An exposed β-strand edge poses a chemical problem: its backbone amides and carbonyls are already satisfied by water, so a binder has to replace those hydrogen bonds while also fitting the polar and oily side chains around them. The site here was such an edge, flanked by a helix, on N5-carboxyaminoimidazole ribonucleotide mutase from the Terrabacteria group. Every structure and binding effect that follows was inferred by computation, and none was observed in an experiment.

The target sequence was: MPLVAVVMGSKSDAGAIQPTLDILGALGIEHEVNVISAHRTPDKAREYALAARERGIEVIIAAAGGAAHLPGVLASWTTLPVIGVPIASGELKGVDALYSIVQMPAGIPVAAVAIGSAGAKNAAYLAAEILGIKHDKIRKAYENYRSKLKGDKGS

The starting design, a 90-residue minibinder, was: MKKYKFDSIHVKNLEDDEALIRLTDDKGNELTLKVSSKDLKLISQNLPDLEVEVDEEKKEARITVLDYEGKEVTITISSDGGIFEFISRN

Folding the sequences together gives this model.
């Protein structure tokens, strides 16, 4: 059963979210990938978020550009943690997406990461940190990554 | 062979640069395959409406994707290379 749901607002976001998928795979984290438009198929977004916990999902990673409403829409229908990945697009280069994701009303949070490849990667690492509280195998995989990162960078 | 369009992928990465994937559509059809990590990346970037031809008798799937240069590529997966399970629904 997948522990992480990766949801994109558009097929065009696939390239930008690939680093997230790569890191989830490298850490051995079982996941699923769906494309759900918050504006064009809002009923699908709602039903997906409502069913996620009973399907075994523990963390949702939601990627969107522009007026990036998908992470907030999903967060409104679940109490699972939602990590928002702002996608650089259009004239504002993702700044619009970032603000659309983080500016949530009190009580319904979305945790956003940075625009760009580093943020996309960190969405997977943050998911690993959350899952590592309960899942020893994931915790050890992420700790191993962090150990190798520090060991080679200490000079 | 029958043609299907899959919208969702479940991924379990394996050792040796392979992954177990389960493709699903909105009709309840499910196709489980073992693929290379290279093919997984191409497949993941071609959602939704991933075009797959399935031959249940030969346990073979032909997956049509666009590569990074926009060229059409066919990935052929058979049971000789690993896991092939197909569940169809009406």
């Amino acid at each position: 059963m997948p522990l992480v749901a990766v949801v994109m607002g558009s097929k065009s976001d696939a390239g930008a979210i690939q680093p997230t998928l790569d890191i989830l795979g490298a850490l051995g984290i079982e996941h699923e990938v769906n494309v759900i438009s918050a504006h064009r198929t809002p009923d699908k977004a709602r039903e997906y978020a409502l069913a996620a916990r009973e399907r075994g999902i523990e963390v949702i990673i939601a990627a969107a550009g522009g007026a990036a409403h998908l992470p907030g829409v999903l967060a409104s229908w679940t109490t699972l943690p939602v990590i928002g990945v702002p996608i650089a697009s259009g004239e504002l280069k993702g700044v619009d997406a970032l603000y659309s994701i983080v500016q949530m009303p009190a009580g319904i949070p979305v945790a956003a990461v940075a625009i760009g490849s580093a943020g996309a990667k960190n969405a997977a690492y943050l998911a690993a940190e959350i899952l590592g509280i309960k899942h020893d195998k994931i915790r050890k995989a992420y700790e191993n990554y962090r150990s190798k990162l520090k060991g080679d960078k200490g000079s | 062979m029958k043609k299907y369009k899959f919208d969702s992928i479940h991924v379990k990465n394996l050792e040796d640069d392979e992954a177990l994937i389960r493709l699903t559509d909105d009709k309840g059809n499910e196709l489980t395959l073992k693929v290379s990590s290279k093919d997984l990346k191409l497949i993941s970037q071609n959602l939704p409406d991933l075009e797959v031809e399935v031959d249940e008798e030969k346990k073979e799937a032909r997956i049509t994707v666009l590569d990074y240069e926009g060229k059409e590529v066919t990935i052929t997966i058979s049971s000789d290379g690993g896991i092939f399970e197909f569940i169809s629904r009406n």

The binder's first strand paired with the target's strand around H31 and V33, while its first helix and the following loop faced target K11, A14, Q18, D22, V33 and V35. At each step a script mutated the parent sequence, meaning the best design so far. Mutated positions always belong to the binder.

Step one changed H to Y at position 10, in the first strand. The histidine had rested against target M1 and P2 and hydrogen-bonded to E30. The mutation was predicted to be severely damaging. No reliable bound arrangement emerged, so the reason is a guess: the longer tyrosine may have fitted poorly beside the target's N-terminus.

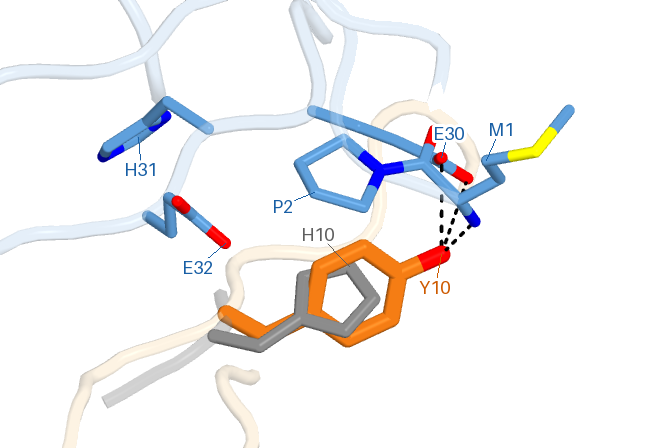
H to Y at position 10, with the old side chain in gray, the new one in orange, and target residues including M1, P2 and E30 in blue. Here and below, any dashes link polar atoms that lie close in one sampled model; the discussion ignores those that don't recur across predictions.

Step two combined I to L at position 9, K to V at position 41 and N to P at position 46. Binder I9 had paired backbones with target V33 and packed against it, K41 had touched Q18 and formed a salt bridge with D22, and N46 had grazed K11. The variant came out far behind in the prediction and could not be placed with confidence. Proline can disrupt a helix, but the three effects were inseparable.

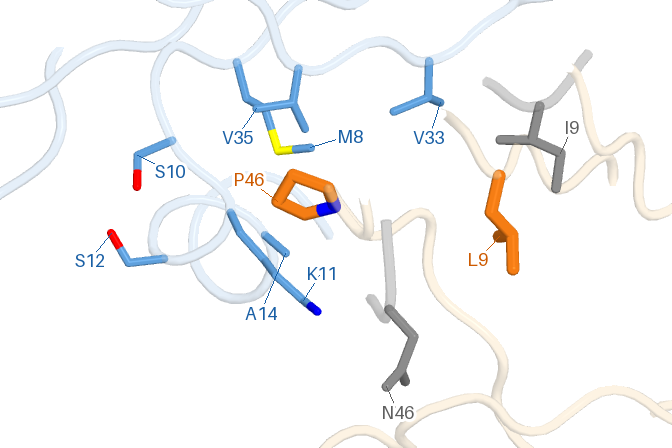
I to L at position 9 and N to P at position 46, overlaid on the parent's pose near target K11, A14 and V33.

Step three was S to E at position 88, a loop residue with no lasting target contact. This was predicted to diminish binding greatly. The model no longer settled on a complex, and the contacts offered no explanation.

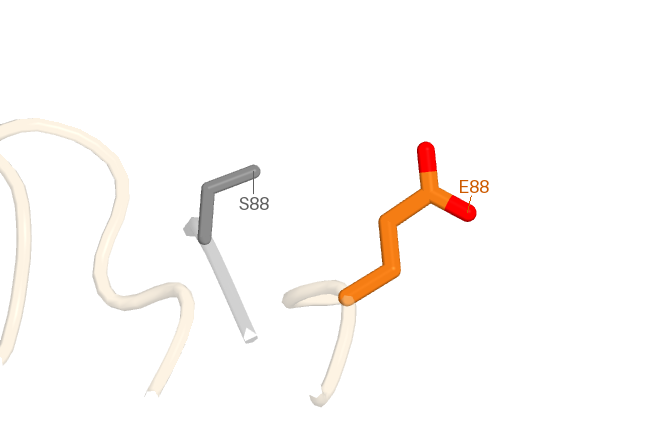
S to E at position 88, overlaid on the parent's pose, with no target residue close enough to draw.

Step four tried I to V at position 9, where the isoleucine met target V33 through both backbone and side chain. Valine was superior by the score and entered the parent sequence. It kept both interactions, although the salt bridge from binder K41 to target D22 disappeared. Valine retains the β-branching that suits a strand, and its smaller bulk may have let the paired strands sit more comfortably.

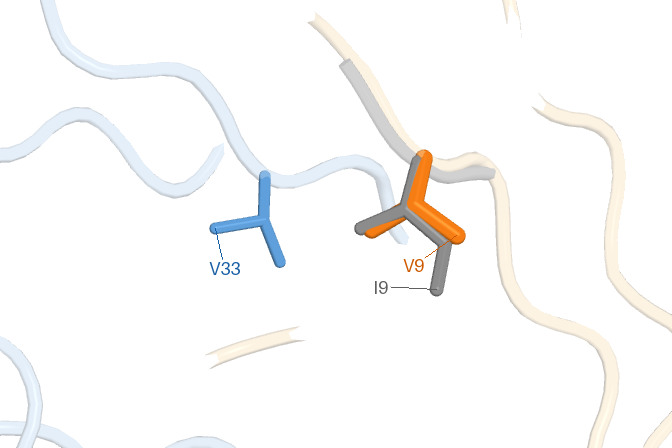
I to V at position 9, beside target V33.

Step five changed L to A at position 47, in the loop after the first helix, where the leucine leaned on target V33. The result fell far behind in the prediction, with no trustworthy pose. A lone methyl group probably could not cover the hydrophobic surface that leucine had buried.

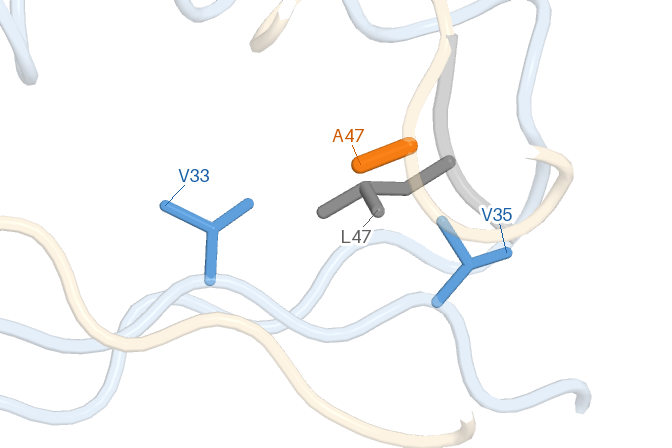
L to A at position 47, overlaid on the parent's pose near target V33 and V35.

Step six introduced D to S at position 7, a strand residue that only brushed target V33 and N34. The mutation was predicted to boost binding and was carried forward. Serine made the same glancing contacts, and binder K41 regained its salt bridge to target D22. Removing a charge from the rim may have helped, since a carboxylate is costly to shield from water.

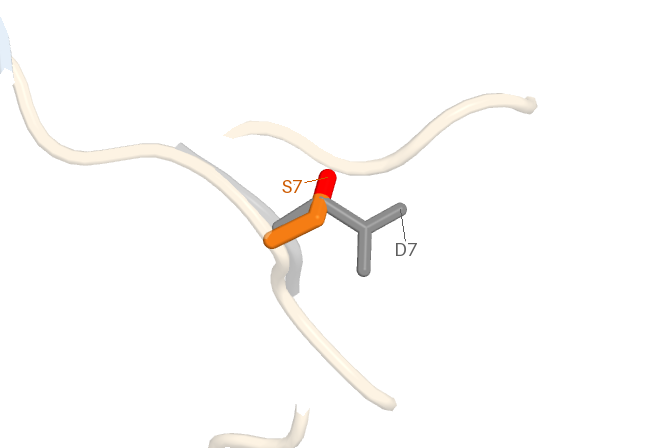
D to S at position 7, with no target residue close enough to draw.

Step seven made I to L at position 75, in the sixth strand, which had no persistent contact with the target. The swap was predicted to be tolerated, with essentially no change, and the parent sequence stayed. Leucine, similarly sized and equally oily, remained clear of the interface too.

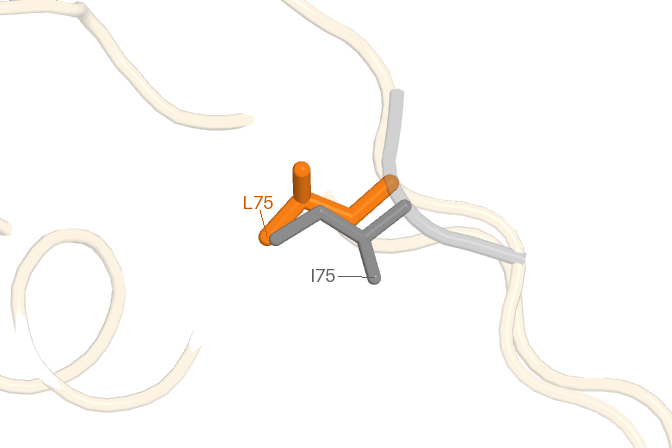
I to L at position 75, with no target residue near enough to show.

Step eight brought together H to K at position 10, K to L at position 12 and L to F at position 47. Binder H10 had contacted target M1, P2 and E30, K12 had by now formed a salt bridge with E30, and L47 had covered V33. The combination was far inferior by the score and gave no dependable complex. It had altered the partners of E30 and enlarged a packing residue, and any of these changes could have been responsible.

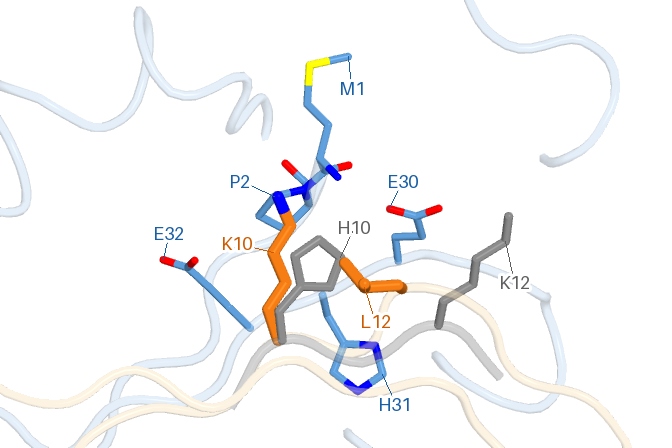
H to K at position 10 and K to L at position 12, overlaid on the parent's pose near target M1, P2 and E30.

Step nine combined K to R at position 41, Q to N at position 45 and L to I at position 47. Binder K41 had engaged target Q18 and D22, Q45 had touched A14 and hydrogen-bonded to Q18, and L47 had packed against V33. Conservative as they looked, these mutations were together predicted to be highly damaging. Arginine preserved the lysine's contacts, but the shorter asparagine kept only A14, and isoleucine merely skimmed V33 and its surroundings. Lost reach at position 45 and altered shape at position 47 were both plausible causes.

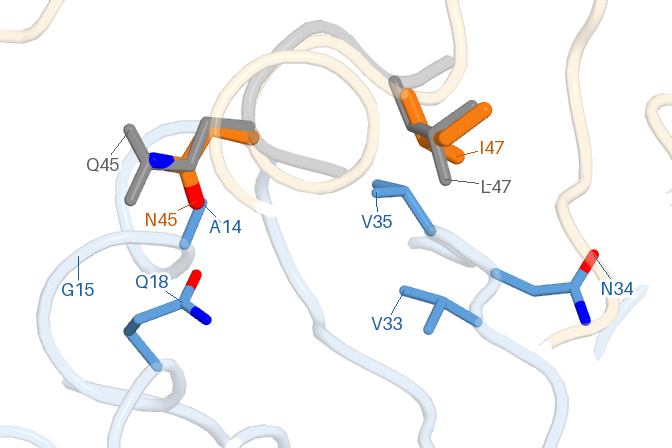
Q to N at position 45 and L to I at position 47, near target A14, Q18 and V33.

Step ten made V to A at position 11, K to A at position 12 and K to Y at position 41. Binder V11 had paired with and packed against target H31, while the lysines had formed salt bridges with E30 and D22. Predicted binding diminished sharply, and the binder's placement became uncertain. Alanine favors strands less than valine does, and both positive charges were gone, but no single cause could be isolated.

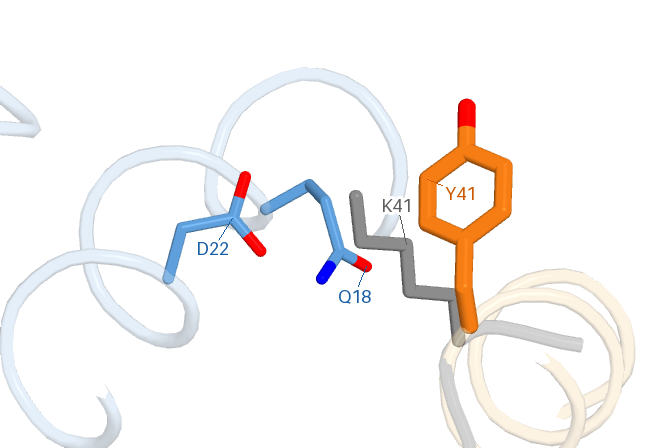
K to Y at position 41, overlaid on the parent's pose near target Q18 and D22.

Step eleven joined S to N at position 7, S to I at position 44 and D to E at position 49. Binder S7 had lightly touched target V33 and N34, S44 in the helix had barely reached A14 and L21, and D49 had made no regular contact. This variant came out ahead in the prediction, and all three mutations passed into the parent sequence.

Binder I44 now packed against target L21 and V33, while N7 added only a faint contact with target K44 and E49 stayed off the interface. Elsewhere, binder H10 left target M1, K41 lost its salt bridge to D22, and Q45 lost its hydrogen bond to Q18. Burying the oily patch between the target's helix and strand may have outweighed those losses, although the isoleucine was not tested alone.

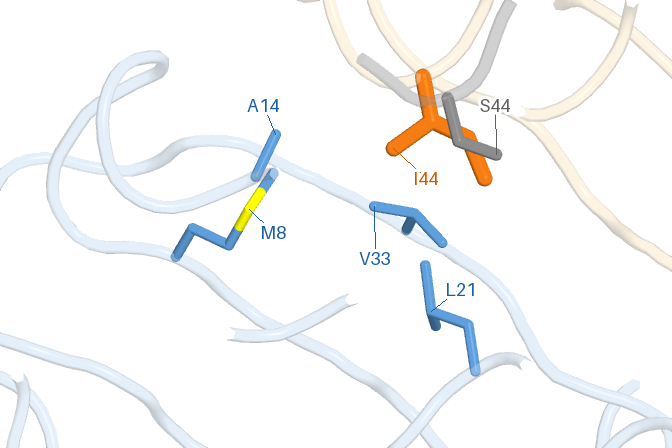
S to I at position 44, among target M8, A14, L21 and V33.

Step twelve combined S to A at position 8, N to Q at position 13 and L to F at position 47. Binder S8 had hydrogen-bonded to target N34, N13 had rested on G25, and L47 had packed against V33. The variant was markedly inferior by the score. Glutamine still reached G25, but alanine lacked the hydroxyl for N34, and phenylalanine made only loose contacts around V33. Either loss might explain the decline, which came despite restored contacts from binder H10 to target M1, K12 to E30 and K41 to D22.

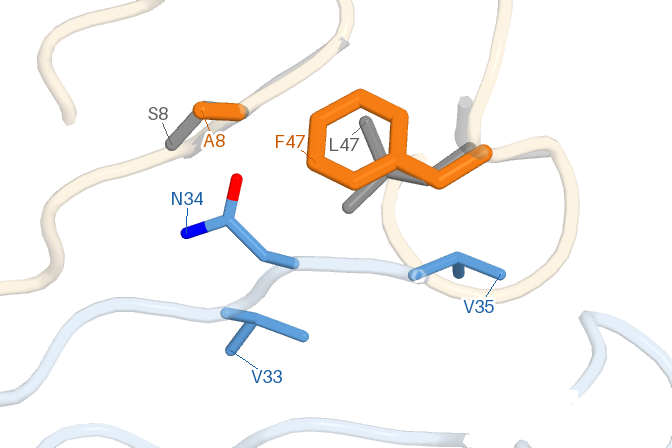
L to F at position 47 and S to A at position 8, near target V33, N34 and V35.

Step thirteen changed I to M at position 44, the residue spanning target L21 and V33. The mutation was predicted to be very damaging. Methionine touched the same residues, and binder H10 regained target M1 and K12 its salt bridge to E30, but binder V9 stopped packing against V33. The longer, more flexible side chain may have disturbed the cluster that compact isoleucine supported.

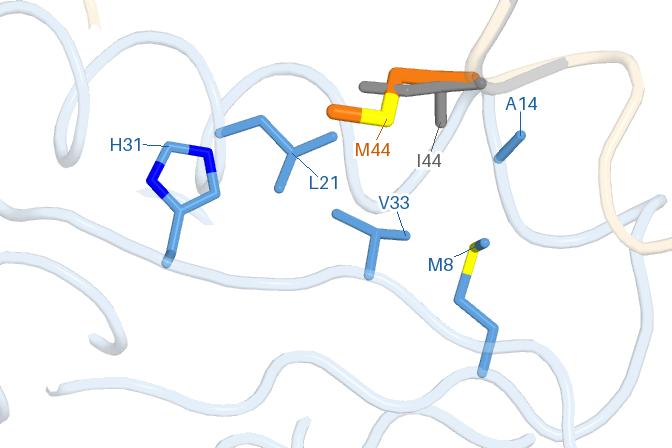
I to M at position 44, near target L21, H31 and V33.

Step fourteen tested K to R at position 41 on its own, the lysine now touching only target Q18. The variant finished about level in the prediction and was not adopted. Arginine kept Q18 and restored the salt bridge to D22, which suggested that this ion pair added little, perhaps because water competed for it. It also made arginine an unlikely culprit in step nine.

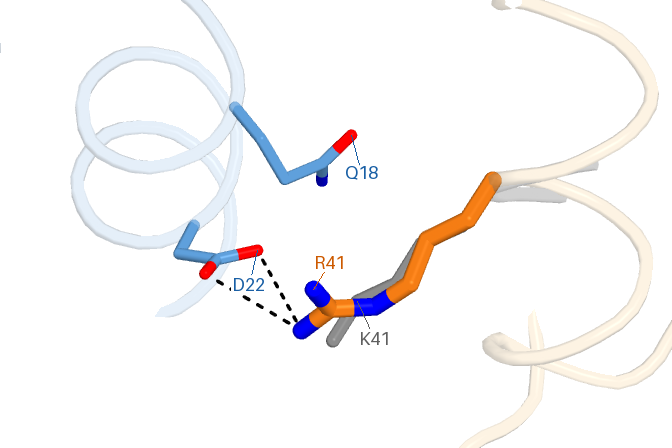
K to R at position 41, facing target Q18 and D22.

Step fifteen tried V to L at position 9, where valine both paired with and packed against target V33. Leucine was predicted to diminish binding. The backbone pairing survived and binder K12 gained a salt bridge to target E30, but neither L9 nor binder I44 packed against V33 any longer. Isoleucine and valine had both managed that packing from position 9, so branching close to the backbone probably mattered.

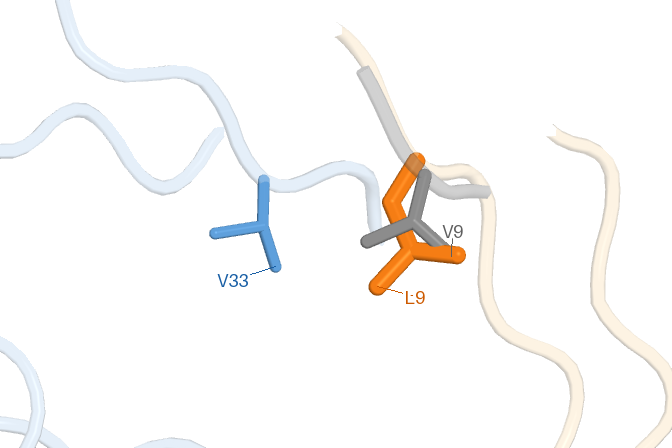
V to L at position 9, beside target V33.

Step sixteen made V to T at position 11, K to R at position 12 and K to V at position 41. The old residues had contacted target H31, E30 and Q18, respectively. The variant came out far behind in the prediction, without a credible docked structure. Threonine put a hydroxyl where a methyl had been, and valine shortened the reach toward Q18, but the blame could not be apportioned.

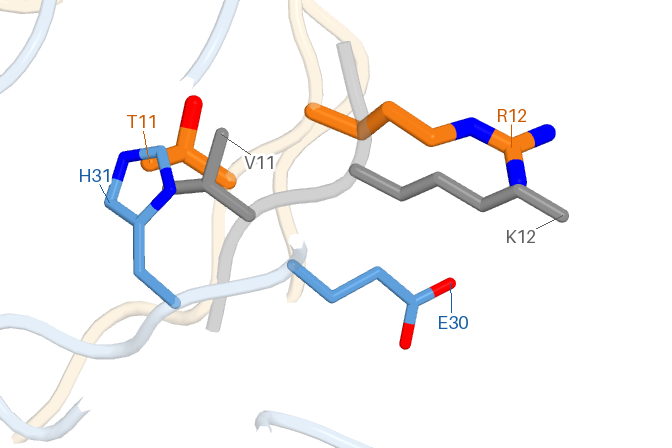
V to T at position 11 and K to R at position 12, overlaid on the parent's pose near target E30 and H31.

The best design overall was therefore the one from step eleven, carrying N7, V9, I44 and E49. It was far superior to the start by the score, and its interface was modelled with confidence.

Its sequence was: MKKYKFNSVHVKNLEDDEALIRLTDDKGNELTLKVSSKDLKLIIQNLPELEVEVDEEKKEARITVLDYEGKEVTITISSDGGIFEFISRN

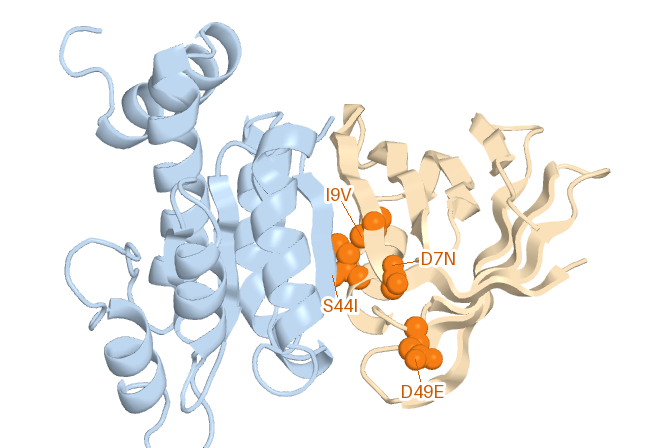
The final complex, with the target in pale blue, the binder in pale orange and the side chains that differ from the start as orange spheres.

What the predictions favored was strand pairing backed by closely fitted hydrophobic side chains. Binder V9 and V11 supplied the backbone hydrogen bonds to target V33 and H31. Around V33, the preferred residues were a small β-branched valine at position 9, isoleucine at position 44 reaching across to L21, and leucine at position 47, with binder P48 resting on neighboring target V35. At the rim, the best design had an uncharged polar residue at position 7, a serine at position 8 to bond with target N34, and a histidine at position 10 against P2 and E32. Binder K12, N13, K41 and Q45 covered target E30, G25, Q18 and A14, with lysine or arginine serving about equally at position 41.

The predictions argued against leucine at position 9, tyrosine at position 10, methionine at position 44, alanine at position 47 and, for unexplained reasons, glutamate at position 88. Isoleucine and phenylalanine at position 47 were suspect too, though tested only alongside other mutations. Salt bridges came and went without tracking predicted binding, so the designs favored for this target were those that kept the packing around its V33 intact, even at the cost of an ion pair.